# Substitutions in an antibody Fv against ribosomal protein bL21

The starting design is an antibody Fv that sits against strands and adjoining loops of the large ribosomal subunit protein bL21.

Target: MFAIIKTSGRQLKVEKDQTIFVEKIDKNEGETITFTDILFINGKIGTPYVENASVTGIIEKQGKAKKIVVYRHNPKSTHKRKLGHRQLFTKVKITELKG

Starting design: VH: EVQLVESGGGLVQPGGSLRLSCAASGFEFRYYPMNWVRQAPGKGLEWVGEIRSKAKSYTTHYAESVKGRFTISRDDSKNSLYLQMNSLKTEDTAVYYCARVLYIEHSSGIYQAGFDPWGQGTTVTVSS VL: DIVMTQTPLSLSVTPGQPASISCKSSQSLERSKGKSYLNWVLQKPGQSPQRLIYEASRRDSGVPDRFSGSGSGTDFTLKISRVEAEDVGVYYCMQSYKGYTFGQGTKLEIK

HC and LC mark the binder's heavy and light chains, each numbered sequentially, and unprefixed residues belong to the target. CDR-H3 lies along a target strand, where HC Y103 and HC E105 form backbone hydrogen bonds with T34. CDR-H1 rests on T32 and I58, CDR-H2 meets G30 and E31, and CDR-L2 reaches D37 and N52.

All structures and effects on binding are computed, and none has been tested experimentally. Each variant is compared with the reference, the best design so far.

## HC E105→Y

Following HC E105→Y, how does binding compare with the starting design's?

Result: It is predicted to be far better, and this variant becomes the reference. Tyrosine gives up glutamate's hydrogen bond to T7, keeps the contacts with I33, T34 and F35, and adds I25. An aromatic ring probably suits this hydrophobic patch better than a charged carboxylate.

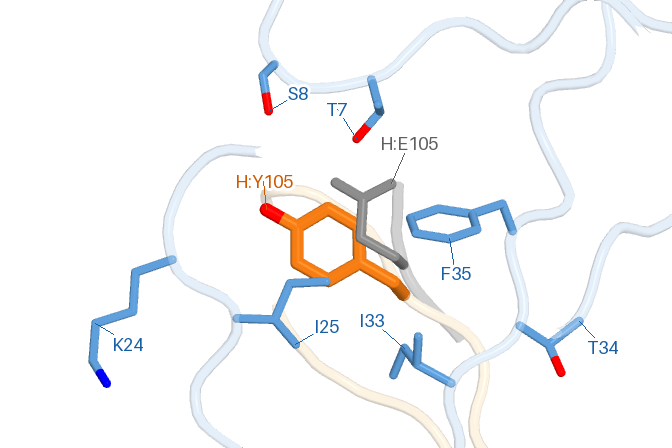
HC E105→Y near I25, I33 and F35, with the old side chain gray, the new one orange and target residues blue. Dashes in these pictures mark polar contacts in a single prediction; the discussion ignores those that don't recur across predictions.

## HC Y32→F

Does HC Y32→F give the target a stronger partner?

Result: Yes, a stronger one is predicted, and the substitution is kept. The CDR-H1 ring still rests on T32 and now also touches T56. Losing the hydroxyl may let it settle against the threonine methyl groups.

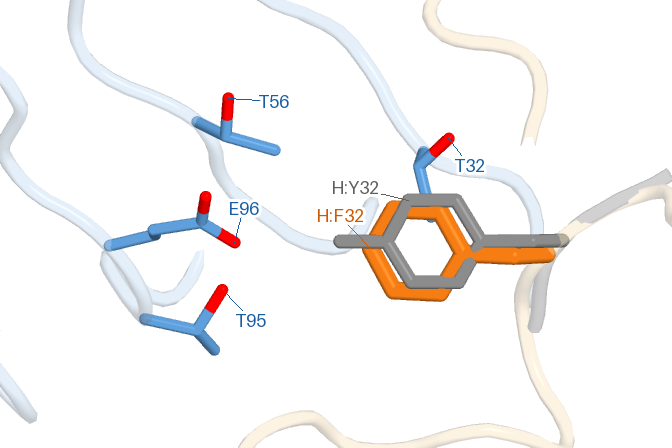
HC Y32→F beside target T32 and T56.

## HC I104→L

Would the Fv bind better or worse after HC I104→L?

Result: Worse, by prediction, so isoleucine stays. Both CDR-H3 side chains touch T34 and T36, so the contacts leave the difference unexplained. Beta-branched isoleucine may better support an extended backbone.

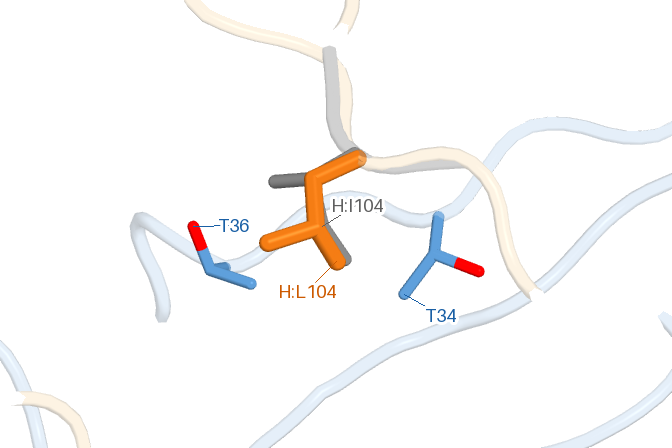
HC I104→L beside target T34 and T36.

## HC A55→H + LC R59→K

With HC A55→H + LC R59→K, how does the Fv compare with the reference?

Result: Its computed binding is far worse, and neither substitution is kept. In the reference, HC A55 lies against G30 and makes a backbone hydrogen bond to N28, while LC R59 forms a salt bridge with E51. The variant cannot be placed reliably. Histidine may crowd the target, or lysine may pair less well with E51.

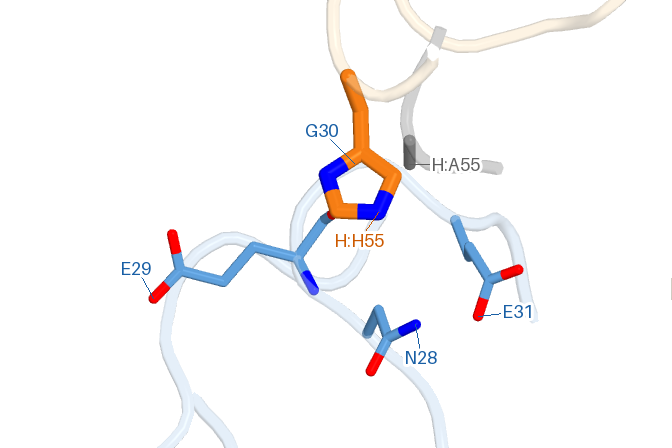
HC A55→H near target N28 and G30.

## HC K56→R + HC S107→K

Does HC K56→R + HC S107→K make a stronger partner?

Result: Yes, modelled binding improves, and both carry forward. In CDR-H2, arginine keeps lysine's contact with E31 and adds a salt bridge to it. HC position 107 makes no lasting contact either way. The bridge is a plausible cause, though neither substitution is tested alone.

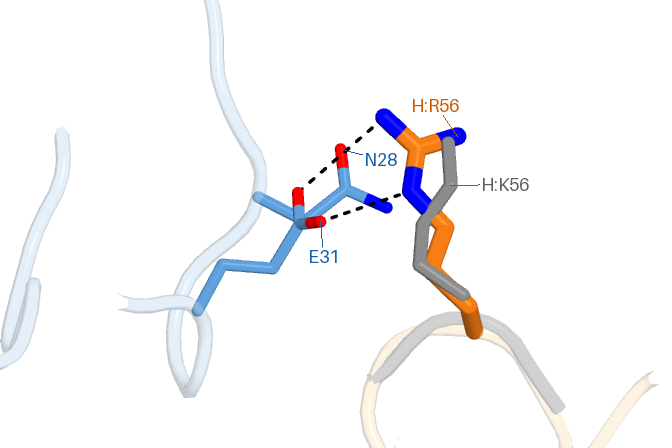
HC K56→R beside target N28 and E31.

## HC A113→G

Is binding better or worse after HC A113→G?

Result: Worse in the prediction, so the reference stands. Neither residue steadily touches the target, but contacts shift elsewhere: HC E28 trades I58 for T95, LC R58 leaves T36, and HC H106 gains a hydrogen bond to D37. Glycine may act indirectly, by changing how CDR-H3 sits.

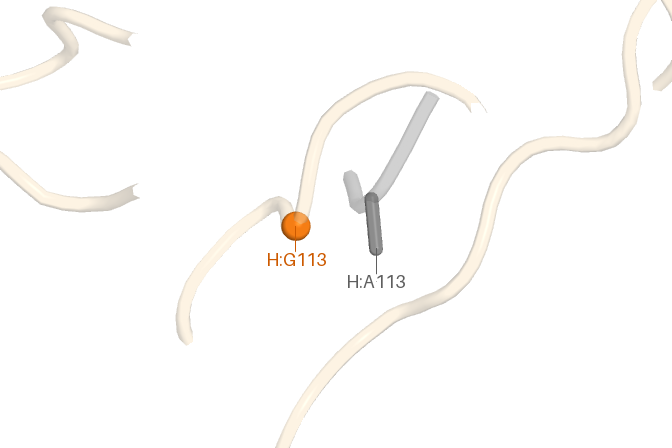
HC A113→G, with no target residue close enough to draw.

## HC A55→Q + HC R56→K + LC R58→S

How does binding compare following HC A55→Q + HC R56→K + LC R58→S?

Result: It is expected to be far worse, and the variant is dropped. HC Q55 adds contact with E29, but HC K56 loses the E31 salt bridge and LC S58 loses T36. These losses may outweigh the gain, although their shares are unknown.

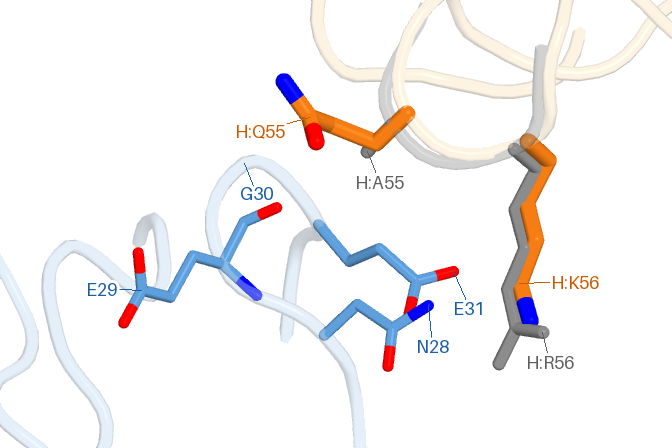
HC A55→Q + HC R56→K near target E29, G30 and E31.

## HC Y31→Q + LC R58→Y + LC R59→L

Does the target gain a stronger partner from HC Y31→Q + LC R58→Y + LC R59→L?

Result: No, a far weaker one is predicted, and none is kept. HC Q31 gains a hydrogen bond to T95 but leaves G30, while the two LC positions lose T36 and E51. The Fv shifts, separating HC R100 from E96 and HC I104 from T34. New hydrogen bonds elsewhere apparently fail to compensate.

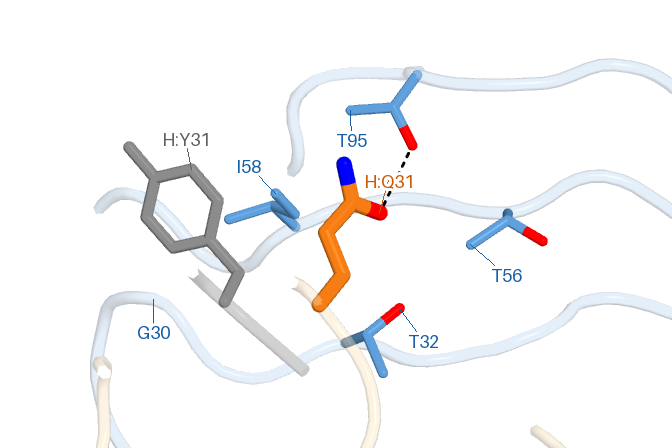
HC Y31→Q among target T32, I58 and T95.

## HC E28→R

Would HC E28→R strengthen or weaken binding?

Result: It weakens predicted binding and is set aside. This CDR-H1 position keeps I58 and gains both T95 and a salt bridge with D17. However, arginine also approaches K93, whose positive charge may offset those gains.

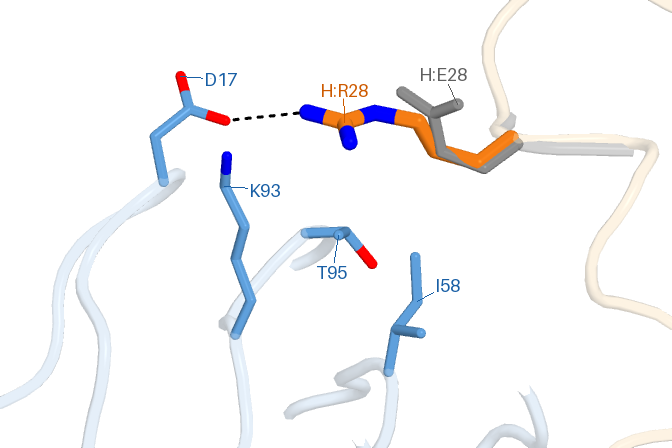
HC E28→R among target D17, I58, K93 and T95.

## HC R100→H

Following HC R100→H, how does the Fv compare with the reference?

Result: Modelled binding is far worse, so arginine stays. HC R100 in CDR-H3 forms a salt bridge with E96, whereas the variant has no dependable placement. Shorter, mostly neutral histidine probably cannot sustain that pairing.

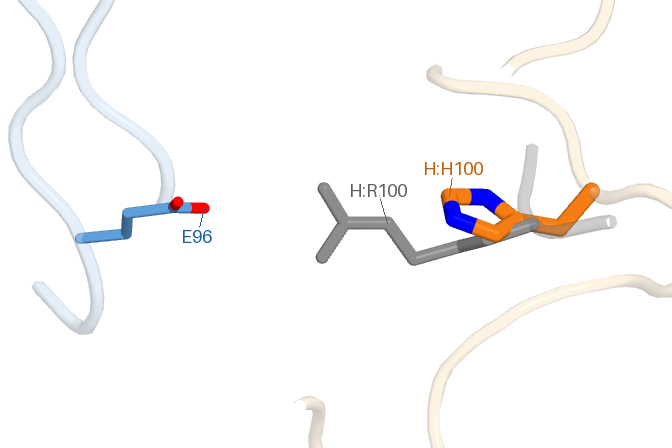
HC R100→H near target E96.

## HC Y31→F + HC F32→T + HC Y103→N

Is the Fv a stronger partner with HC Y31→F + HC F32→T + HC Y103→N?

Result: No, it is computed to be weaker, and the reference holds. HC F31 retains G30 and I58, and HC N103 retains K27 and T34. HC T32, however, loses T56 and only grazes target T32. Removing that ring is a likely cost, though it is not isolated.

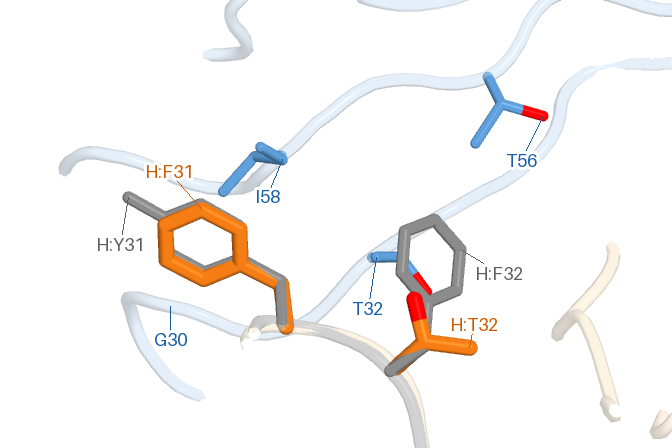
HC Y31→F + HC F32→T near target G30, T32, T56 and I58.

## LC S61→T

Would the Fv bind better or worse with LC S61→T?

Result: Neither, as predicted binding is similar, and serine stays. Threonine keeps the CDR-L2 contact with K98 and adds a hydrogen bond to the N52 backbone, with no evident benefit.

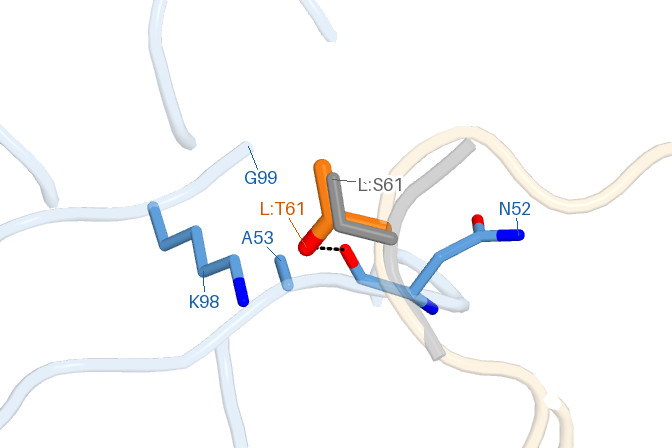
LC S61→T beside target N52 and K98.

## HC E28→A + HC A113→G + HC F115→Y

How does binding compare after HC E28→A + HC A113→G + HC F115→Y?

Result: It is predicted to be better, and all three carry forward. HC A28 only brushes I58, where glutamate rested, and the two CDR-H3 positions still lack stable target contacts. The contacts do not explain the gain. HC A113→G is unfavorable alone, so its companions seem to outweigh or alter its effect.

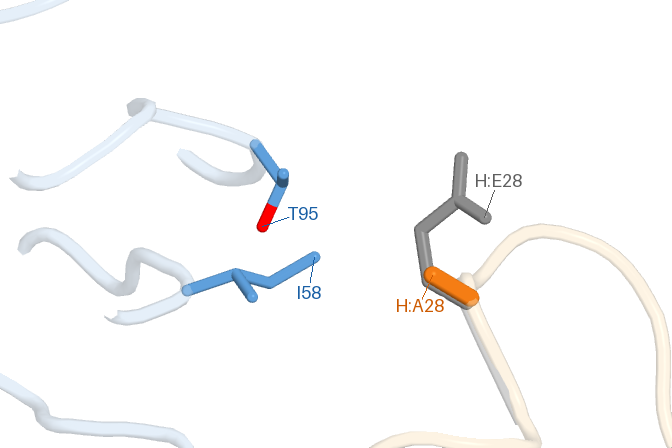
HC E28→A near target I58 and T95.

## LC D60→Q

Does LC D60→Q give the target a stronger partner?

Result: No, a weaker one is expected, so aspartate stays. Its salt bridge from CDR-L2 to K98 disappears, and neutral glutamine finds no lasting contact. The negative charge probably matters here.

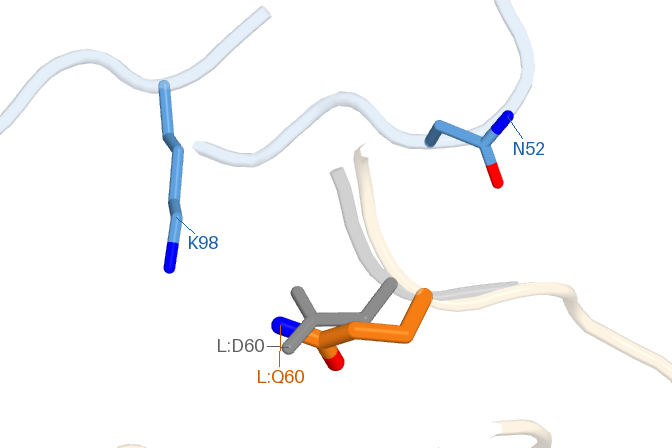
LC D60→Q near target N52 and K98.

## HC Y31→L + HC S53→G + LC S61→D

Is binding better or worse with HC Y31→L + HC S53→G + LC S61→D?

Result: Far worse, as computed, and none is kept. In the reference, HC Y31 lies against G30 and I58, HC S53 grazes G30, and LC S61 touches K98. The variant's position is too uncertain for contacts to reveal which substitution is responsible.

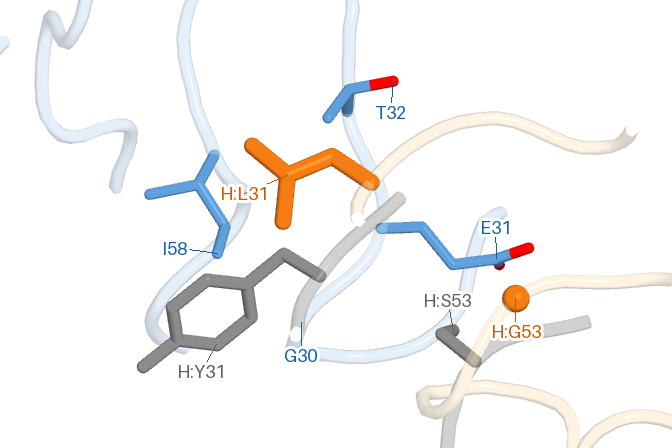
HC Y31→L + HC S53→G near target G30 and I58.

## What this target wants from a binder

The best design overall carries HC E28→A + HC Y32→F + HC K56→R + HC E105→Y + HC S107→K + HC A113→G + HC F115→Y. It is predicted to bind far better than the start, through a confidently modelled interface.

Final design: VH: EVQLVESGGGLVQPGGSLRLSCAASGFAFRYFPMNWVRQAPGKGLEWVGEIRSKARSYTTHYAESVKGRFTISRDDSKNSLYLQMNSLKTEDTAVYYCARVLYIYHKSGIYQGGYDPWGQGTTVTVSS VL: DIVMTQTPLSLSVTPGQPASISCKSSQSLERSKGKSYLNWVLQKPGQSPQRLIYEASRRDSGVPDRFSGSGSGTDFTLKISRVEAEDVGVYYCMQSYKGYTFGQGTKLEIK

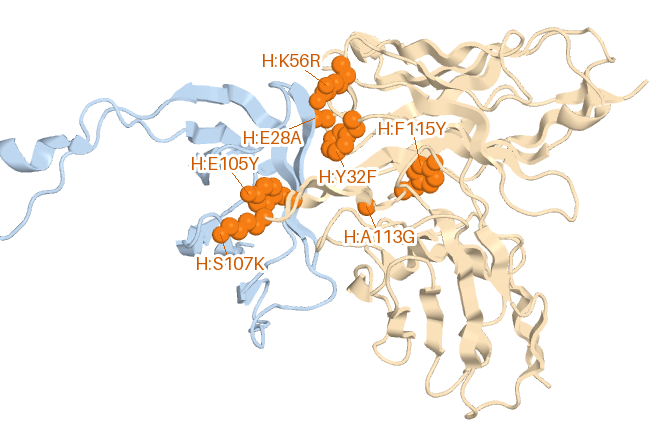
The final complex, with the target pale blue, the binder pale orange and side chains that differ from the start as orange spheres.

The predictions favor a CDR-H3 that pairs its backbone with T34, holds isoleucine at HC 104, and sets tyrosine at HC 105 against I25, I33 and F35. In CDR-H1, they favor phenylalanine at HC 32, against T32 and T56. They also support keeping HC Y31 and small HC A55, although those positions change only in combinations.

Around this core, the models favor complementary charges: HC R100 with E96, LC D60 with K98 and, on evidence from combined substitutions, HC R56 with E31 and LC R59 with E51. They disfavor breaking these pairs, placing glutamate at the hydrophobic patch, putting arginine at HC 28 near K93, or introducing glycine at HC 113 on its own.